# Fitting an antibody to a receiver domain

This site poses a mixed chemical problem: nonpolar side chains lie among acidic ones, so a binder must cover a greasy surface while accommodating carboxylates that are costly to strip of water. The target was a response regulator receiver domain-containing protein from Arcticibacter, and the binder was an antibody Fv. Every structure and binding outcome described here was predicted by computer, not measured.

Target sequence: MTKKVVIIERDRDILEVVSYILVDAGYAVSAIGPEDVTLEYIISEKPNLILLDVINISKEGTALCKAIKDNPELGKIPVVALSTHLKPQLIKETCADDVMKKPFDIDELLQIVEEHI

Starting Fv: VH: QVQLVQSGAEVKKPGASVKLSCKASGYTFDDYSMNWVRQAPGQGLEWIGRIKPDNGSTSYAQKFQGRATLTADESTSTAYMELSSLRSEDTAVYFCARDIIINLIYILDYWGQGTLVTVSS VL: DIQMTQSPSSLSASVGDRVTITCRASQSIILFLNWYQQKPGKAPKLLIYAASKLMSGVPSRFSGSGSGTDFTLTISSLQPEDFATYYCQQVYRKPLTFGQGTKVEIK

Computed backbone of the complex, before any changes:
């Protein structure tokens, strides 16, 4: 039974590299930019984990994160935020189940995915 | 103006230990990891291990596990490598190298000048 | 461990020549490959990261290509300062292994 990760990230290089690493590790991966994503898309992909780019803790920066957690079909799915924010605990307190600070390496990625998926 | 300045050459007998230093300047020491790489005379480069100051973790090549110990002192911006139970095949130049991470890729962008360790009876 | 095999081990070339060095990984490393230049008595200098991305300040005559298992470093028109040993390094899985090196010598 293959676990599925949905990655929502605006940086195309990060999106591509993370997708390759997770596929190599045995996960199914659906990768999309935030400009193209909808809640209906995420529901249809049926992910076991969502990696979500969260630029800042503003209302706009956390809107998708909160919408996922508030949605009855998605709210139980773990969300790990990817962020450059200096105080990542604030993102975790706002919407995400955990935060991975950018920049991160392969071991950090694989560890946090394994921990939450 | 990133600089990594390494300690001076060492001459050791088999069975001894050596502790090398690498003093960093020109950047925030805890924000970047430090790698150690060696090069035996006339040979290629060999990765020894890596220390992450931000979470204190280390990793080592299997060959050095149990013999190499990497530490770091934030207050002096200095990384250390200790290698125990020295043998003649440990004769090499030992480099420290800082890494940055771009898109999950480790990039050893700045290197120290190297420290020659000679192990002879 | 991921083995990195460079080819050739050494080569002789003249100023102005096009030089090609290859590096093969024992398993896919995607694009997790760096290239270094090393002159005698000096530390290695990073030239290229992520297989093809040129470091700031590195002359444009250097280029890198490849992905997966097969990678190439090219010097389009060899200059006197380019006589050195070149190393590839995979940065995908620890230990972060190097190729054995390619020595570029003056003909």
């Amino acid at each position: 039974m293959t676990k599925k990760v949905v990655i929502i990230e605006r940086d195309r290089d990060i999106l591509e590299v993370v997708s390759y690493i997770l596929v190599d590790a045995g996960y199914a991966v659906s990768a999309i930019g935030p400009e193209d994503v909808t809640l209906e898309y995420i529901i249809s992909e049926k992910p076991n984990l969502i990696l979500l780019d969260v630029i800042n803790i503003s209302k706009e920066g956390t809107a998708l994160c909160k919408a996922i957690k508030d949605n009855p079909e998605l709210g139980k799915i773990p969300v790990v935020a990817l962020s450059t924010h200096l105080k990542p605990q604030l993102i975790k307190e706002t919407c995400a189940d955990d935060v991975m600070k950018k920049p991160f390496d392969i071991d950090e990625l694989l560890q946090i995915v394994e921990e939450h998926i | 103006q990133v600089q990594l300045v390494q300690s001076g050459a060492e001459v050791k007998k088999p069975g001894a230990s050596v502790k090398l230093s690498c003093k960093a300047s020109g950047y925030t020491f805890d924000d970047y990891s430090m790698n150690w790489v060696r090069q035996a005379p006339g040979q290629g480069l060999e990765w020894i291990g890596r220390i992450k100051p931000d979470n204190g973790s280390t990793s080592y090549a299997q060959k050095f596990q149990g013999r190499a110990t990497l530490t770091a002192d934030e207050s002096t911006s200095t990384a250390y490598m200790e290698l125990s139970s020295l043998r003649s095949e440990d004769t090499a130049v030992y480099f420290c190298a800082r890494d940055i991470i771009i898109n999950l890729i480790y990039i050893l962008d700045y290197w120290g000048q190297g420290t020659l360790v000679t192990v002879s009876s | 461990d991921i083995q990195m095999t460079q080819s050739p081990s050494s080569l002789s070339a003249s100023v102005g020549d096009r030089v090609t060095i290859t590096c093969r990984a024992s398993q896919s490393i995607i694009l997790f490959l760096n290239w270094y230049q090393q002159k005698p008595g000096k530390a290695p200098k990073l030239l290229i990261y992520a297989a093809s991305k040129l470091m700031s300040g590195v002359p444009s005559r250097f280029s890198g290509s490849g992905s997966g298992t097969d990678f190439t470093l090219t010097i389009s028109s060899l200059q006197p300062e380019d006589f050195a040993t070149y190393y590839c390094q995979q940065v995908y899985r620890k230990p972060l292994t190097f190729g054995q090196g390619t020595k570029v010598e003056i003909k």

Residues are numbered sequentially along each chain, not by an antibody convention. Each round mutated the baseline, meaning the best design up to that point.

## Round 1: heavy-chain asparagine 103 to glutamate, light-chain lysine 94 to histidine

Heavy-chain Asn103 grazed target Asp11, Asp13, Ile14 and Val17, while light-chain Lys94 formed a salt bridge with target Asp107. The mutant ranked worse and was dropped.

The glutamate lay against target Asp13 and near Asp11, probably repelling both. The histidine only brushed target Asp107, and light-chain Arg93 lost its bridge to target Asp24. Either mutation could have contributed.

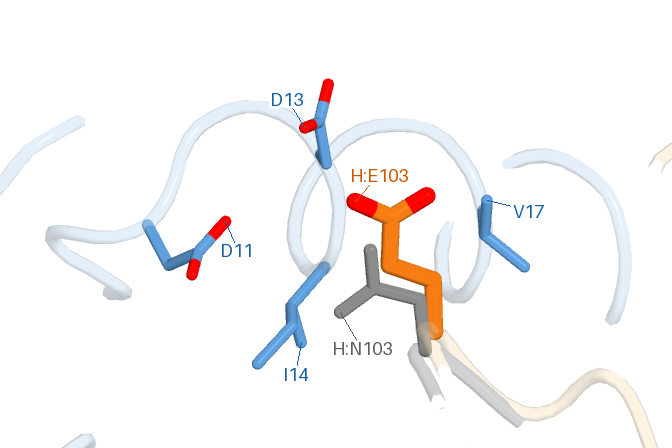
Heavy-chain asparagine 103 (gray) to glutamate (orange), with target Asp11, Asp13, Ile14 and Val17 (blue). Throughout, dashed lines are the polar contacts of just the one model drawn; only those that persist from model to model count as bonds in the text.

## Round 2: heavy-chain lysine 52 to tyrosine

Lys52, in CDR-H2, bridged to target Asp105 and Glu108. With tyrosine there, the design ranked far worse, so lysine stayed.

The ring found no stable partner. These acids apparently favored a flexible, positive side chain.

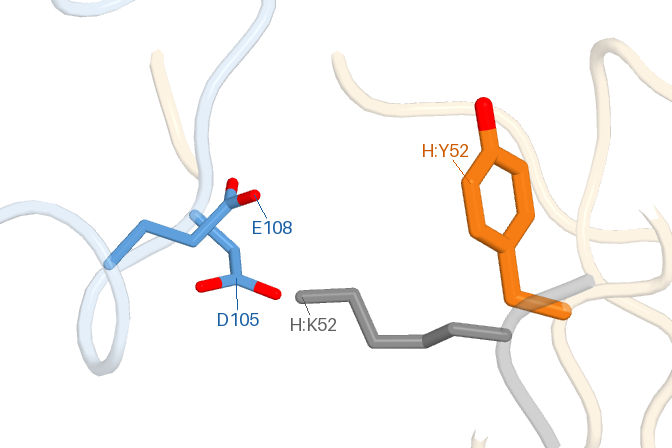
Heavy-chain lysine 52 to tyrosine, with target Asp105 and Glu108.

## Round 3: heavy-chain tyrosine 106 to aspartate

Tyr106, in CDR-H3, rested against target Asp105. The mutation left the ranking about level and was not kept.

The new carboxylate sat near that of target Asp105. The contacts do not explain why these like charges were tolerated.

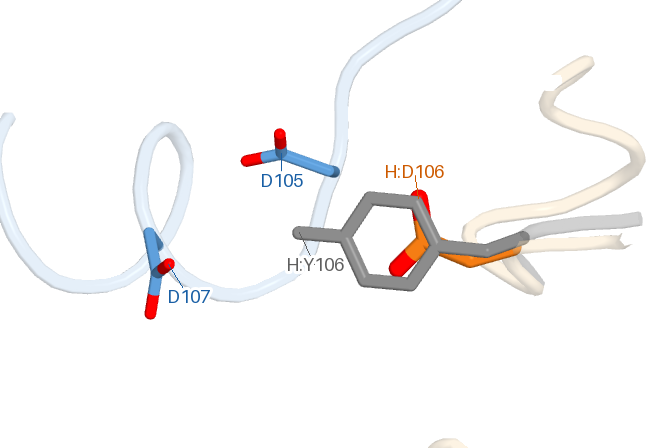
Heavy-chain tyrosine 106 to aspartate, with target Asp105 and Asp107.

## Round 4: heavy-chain asparagine 103 to phenylalanine, light-chain phenylalanine 32 to tyrosine

Heavy-chain Asn103 made only glancing contacts, whereas light-chain Phe32 covered target Val17, Ile21 and Ile106. The pair ranked far worse and was discarded.

No reliable arrangement of the complex emerged. Crowding at heavy-chain 103 and burial of the tyrosine hydroxyl among hydrocarbons were both possible causes.

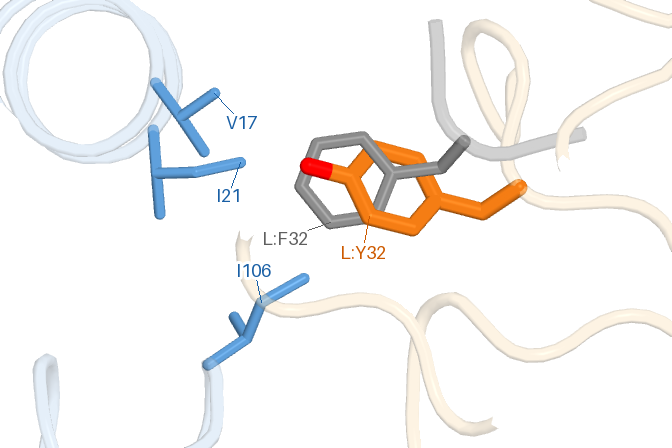
Light-chain phenylalanine 32 to tyrosine, with target Val17, Ile21 and Ile106.

## Round 5: heavy-chain leucine 104 to tryptophan and tyrosine 106 to histidine

Heavy-chain Leu104 nestled among target Val17, Val18, Ile21, Phe104, Ile106 and Leu109, the site's nonpolar center. Heavy-chain Tyr106 touched target Asp105. This design ranked far worse, leaving the baseline in place.

Its placement was too uncertain to assign contacts. The large indole may not have fitted, though this round alone could not separate the mutations.

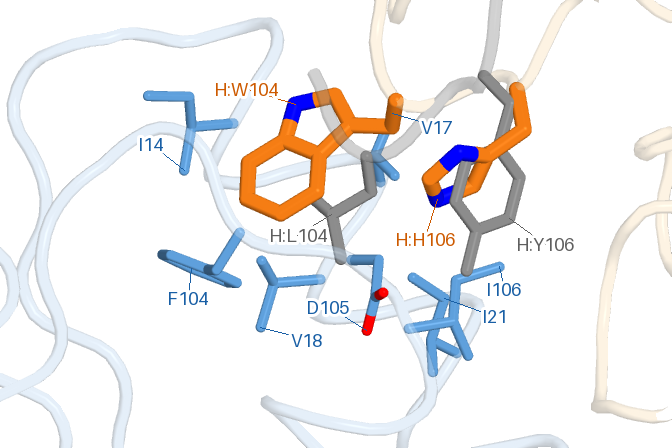
Heavy-chain leucine 104 to tryptophan and tyrosine 106 to histidine, with target Val17, Ile21, Phe104 and Asp105.

## Round 6: heavy-chain leucine 104 to tyrosine, light-chain arginine 93 to leucine

Heavy-chain Leu104 occupied the nonpolar center, and light-chain Arg93 paired with target Asp24. Replacing both ranked far worse, and neither mutation was retained.

The complex could not be modelled with confidence. A bulky, hydroxyl-bearing ring in the center, the removal of a positive charge, or both may have been responsible.

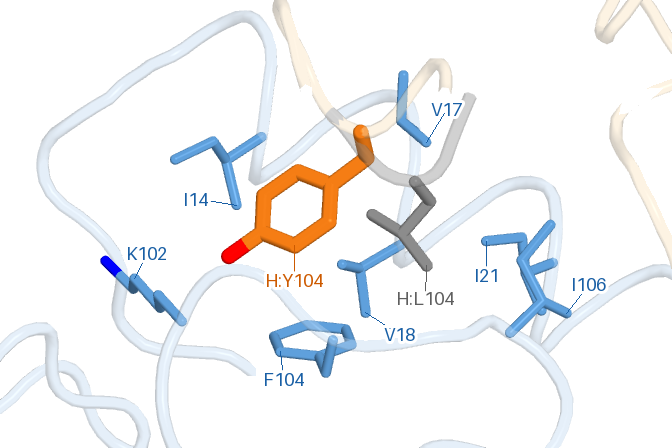
Heavy-chain leucine 104 to tyrosine, with target Val17, Val18, Ile21 and Phe104.

## Round 7: heavy-chain isoleucine 101 to glutamate, light-chain lysine 53 to asparagine

Heavy-chain Ile101 lay along the target loop of Pro103, Phe104 and Asp105, and light-chain Lys53 bridged to target Asp13. The result ranked far worse and was set aside.

There was no dependable geometry to inspect. Both mutations made the antibody more negative, which plausibly suited this acidic surface poorly.

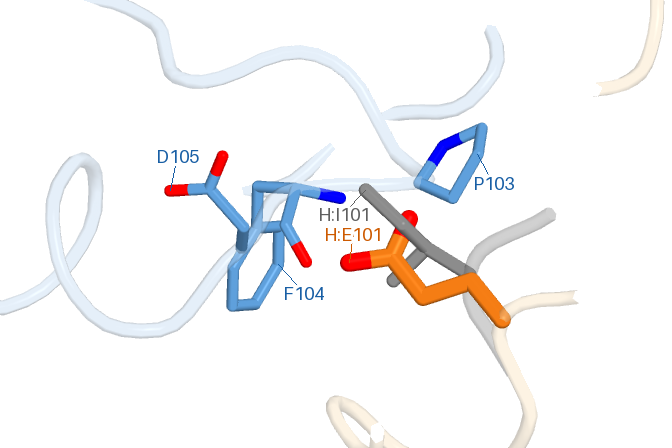
Heavy-chain isoleucine 101 to glutamate, with target Pro103, Phe104 and Asp105.

## Round 8: heavy-chain leucine 104 to tyrosine and tyrosine 106 to arginine

The original residues contacted the nonpolar center and target Asp105, respectively. Their replacements ranked far worse, and the baseline stood.

The binding mode was unresolved. Every design with an aromatic ring at heavy-chain 104 had fared badly, suggesting limited room, although each carried a second mutation.

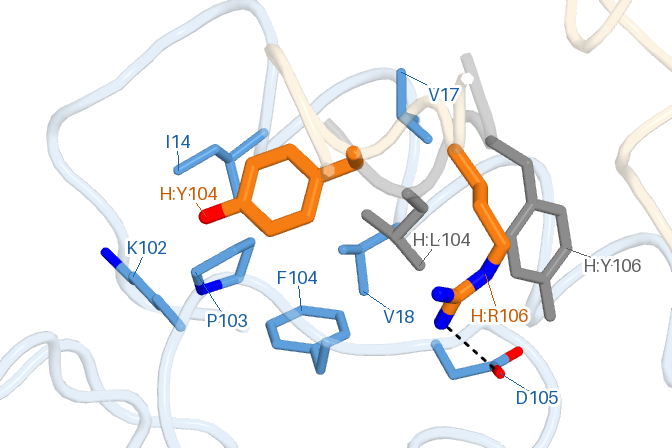
Heavy-chain leucine 104 to tyrosine and tyrosine 106 to arginine, with target Val17, Val18, Phe104 and Asp105.

## Round 9: heavy-chain leucine 104 to alanine and tyrosine 106 to asparagine

The leucine reached across the nonpolar center, and the tyrosine leaned on target Asp105. This variant ranked about the same and was not adopted.

Alanine retained contact only with target Phe104, and asparagine skimmed target Asp105. Heavy-chain Asn103 settled against target Ile14, perhaps compensating. Leucine's broad contacts therefore seemed dispensable in this combination.

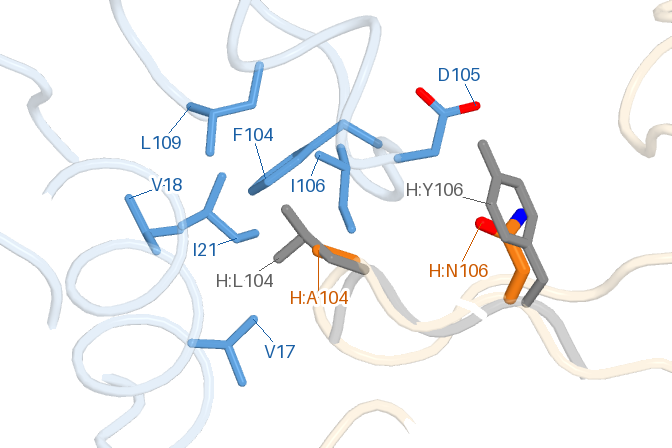
Heavy-chain leucine 104 to alanine and tyrosine 106 to asparagine, with target Val17, Ile21, Phe104 and Asp105.

## Round 10: heavy-chain leucine 104 to valine, light-chain phenylalanine 32 to tyrosine

Both original residues touched target Val17, Ile21 and Ile106. The double mutant ranked far worse and was abandoned.

It could not be placed reliably. Because alanine had been tolerated, valine's smaller size was an unconvincing explanation. Suspicion fell on light-chain Tyr32, shared with round 4, although valine's branching near the backbone might also have mattered.

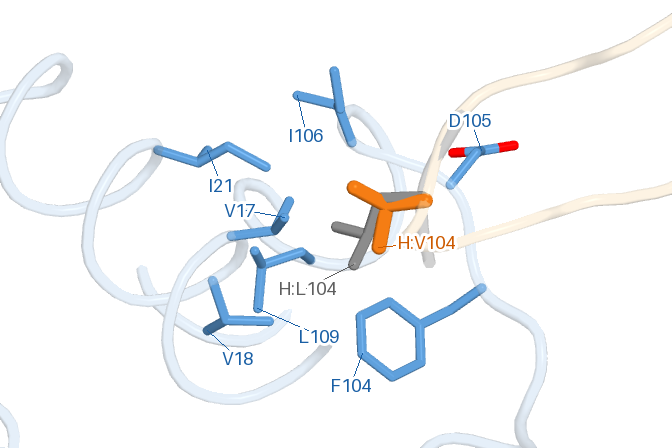
Heavy-chain leucine 104 to valine, with target Val17, Ile21, Phe104 and Ile106.

## Round 11: heavy-chain tyrosine 106 to histidine

The tyrosine lay against target Asp105 without a hydrogen bond. Histidine ranked better and entered the baseline.

It preserved that contact and added a hydrogen bond to the same aspartate, which lost its bridge from heavy-chain Arg50 and its contact with heavy-chain Ile101. The new bond presumably outweighed those losses. This result also pointed to tryptophan as the likely problem in round 5.

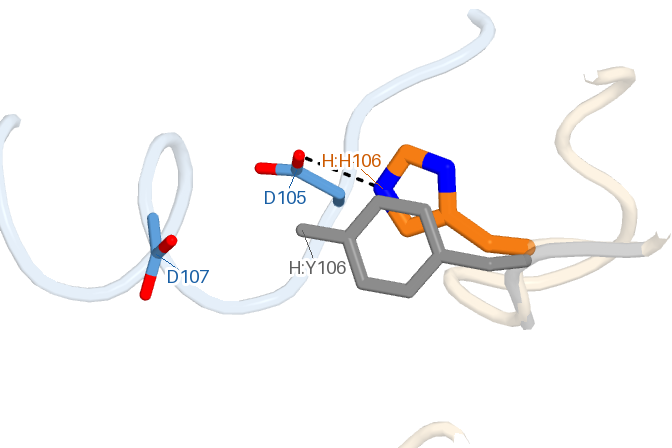
Heavy-chain tyrosine 106 to histidine, with target Asp105 and Asp107.

## Round 12: light-chain methionine 55 to glutamine and leucine 96 to proline

Neither Met55, in CDR-L2, nor Leu96, in CDR-L3, touched the target consistently. Together the mutations ranked better, and both were carried forward.

The new residues made no lasting contact either, and light-chain Lys94 lost its bridge to target Asp107. The contacts do not explain the gain, though proline might have altered the loop's shape.

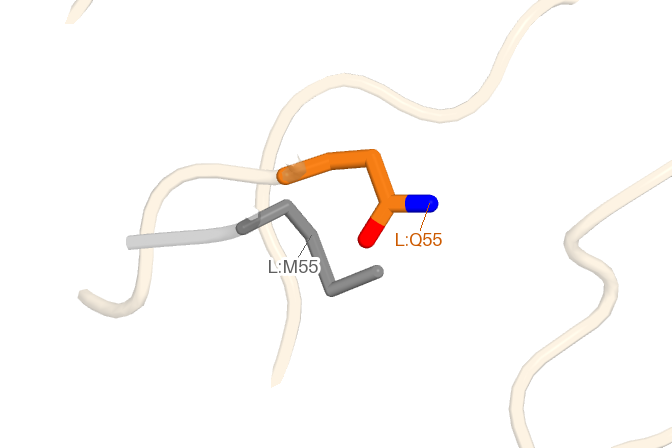
Light-chain methionine 55 to glutamine, with no target residue near enough to draw.

## Round 13: heavy-chain aspartate 54 to glutamate, light-chain isoleucine 30 to phenylalanine

Heavy-chain Asp54 had no regular target partner, while light-chain Ile30 touched target Tyr20. The design ranked better and became the baseline.

Phenylalanine spread across Glu16, Val17 and Tyr20 on the target helix. Target Tyr20 also gained a hydrogen bond with light-chain Ser28 and contact with light-chain Tyr92, while heavy-chain Leu104 lost target Ile106. The glutamate remained unengaged, so wider helix coverage was the likelier cause, though it was never tested alone.

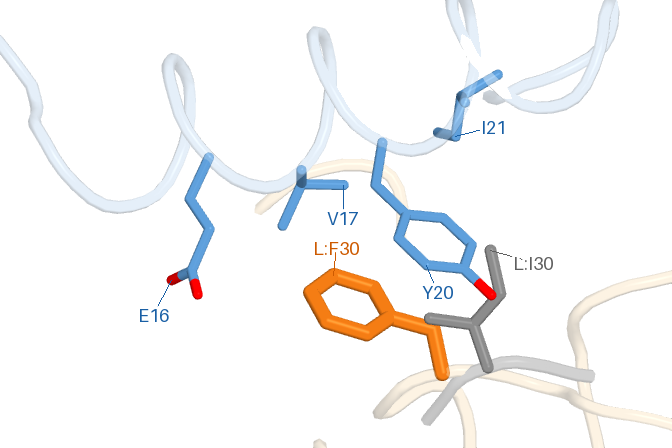
Light-chain isoleucine 30 to phenylalanine, with target Glu16, Val17, Tyr20 and Ile21.

## Round 14: heavy-chain histidine 106 to valine, light-chain tyrosine 92 to valine

Heavy-chain His106 hydrogen-bonded to target Asp105. Light-chain Tyr92 did so to target Asp24 while touching target Tyr20 and Ile106. The valines ranked worse and were rejected.

Both made only faint contacts, and heavy-chain Leu104 lost target Ile21. Target Asp105 regained bridges from heavy-chain Arg50 and Lys52 and contact with heavy-chain Ile101, apparently too little to offset the missing hydrogen bonds and packing.

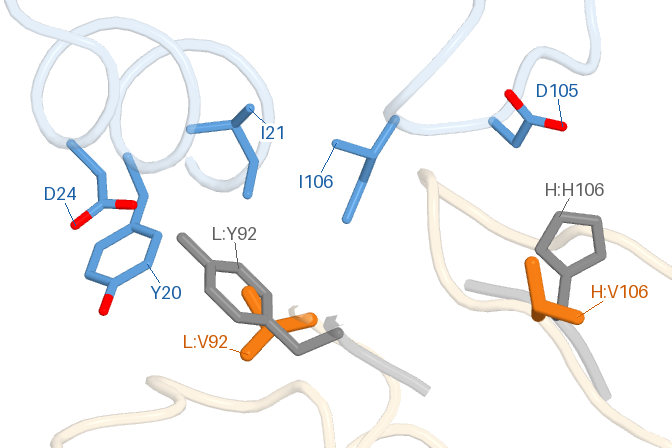
Light-chain tyrosine 92 and heavy-chain histidine 106 to valine, with target Tyr20, Asp24, Asp105 and Ile106.

## Round 15: heavy-chain isoleucine 101 and asparagine 103 to tyrosine

The isoleucine contacted target Pro103 and Phe104, and the asparagine skirted target Asp11, Asp13, Ile14 and Val17. This combination ranked far worse and was not kept.

No trustworthy complex was obtained. The added rings may have overcrowded CDR-H3, but neither could be singled out.

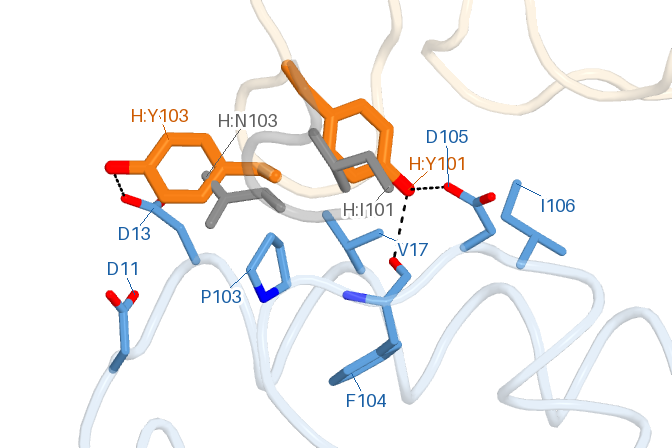
Heavy-chain isoleucine 101 and asparagine 103 to tyrosine, with target Asp11, Asp13, Pro103 and Phe104.

## The resulting design

The best design came from round 13. It combined heavy-chain Glu54 and His106 with light-chain Phe30, Gln55 and Pro96, ranked far better than the start, and had a confidently predicted interface.

Final Fv: VH: QVQLVQSGAEVKKPGASVKLSCKASGYTFDDYSMNWVRQAPGQGLEWIGRIKPENGSTSYAQKFQGRATLTADESTSTAYMELSSLRSEDTAVYFCARDIIINLIHILDYWGQGTLVTVSS VL: DIQMTQSPSSLSASVGDRVTITCRASQSIFLFLNWYQQKPGKAPKLLIYAASKLQSGVPSRFSGSGSGTDFTLTISSLQPEDFATYYCQQVYRKPPTFGQGTKVEIK

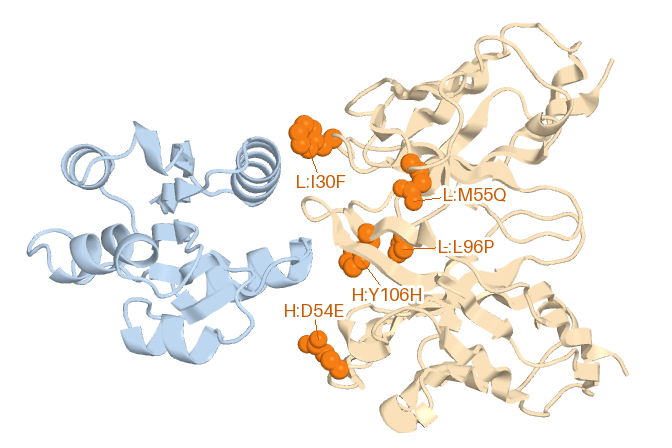
The final complex, with the target pale blue, the antibody pale orange and the mutated side chains as orange spheres.

## What this target wants

The predictions favored nonpolar coverage bordered by partners for the acids. Aliphatic heavy-chain Ile101 and Leu104 covered the target loop and nonpolar center, while aromatic light-chain Phe30, Phe32 and Tyr92 covered the helix around target Val17, Tyr20 and Ile21.

At the border, they favored hydrogen-bond donors and cations: heavy-chain His106 for target Asp105, heavy-chain Lys52 for target Glu108, and light-chain Tyr92 and Arg93 for target Asp24. Some other salt bridges disappeared even as designs improved.

The clearest mutation to avoid was heavy-chain lysine 52 to tyrosine. With less certainty, because they were tested only in pairs, the predictions also disfavored glutamate at heavy-chain 101 or 103, aromatic rings at heavy-chain 101, 103 or 104, and a hydroxyl on light-chain Phe32.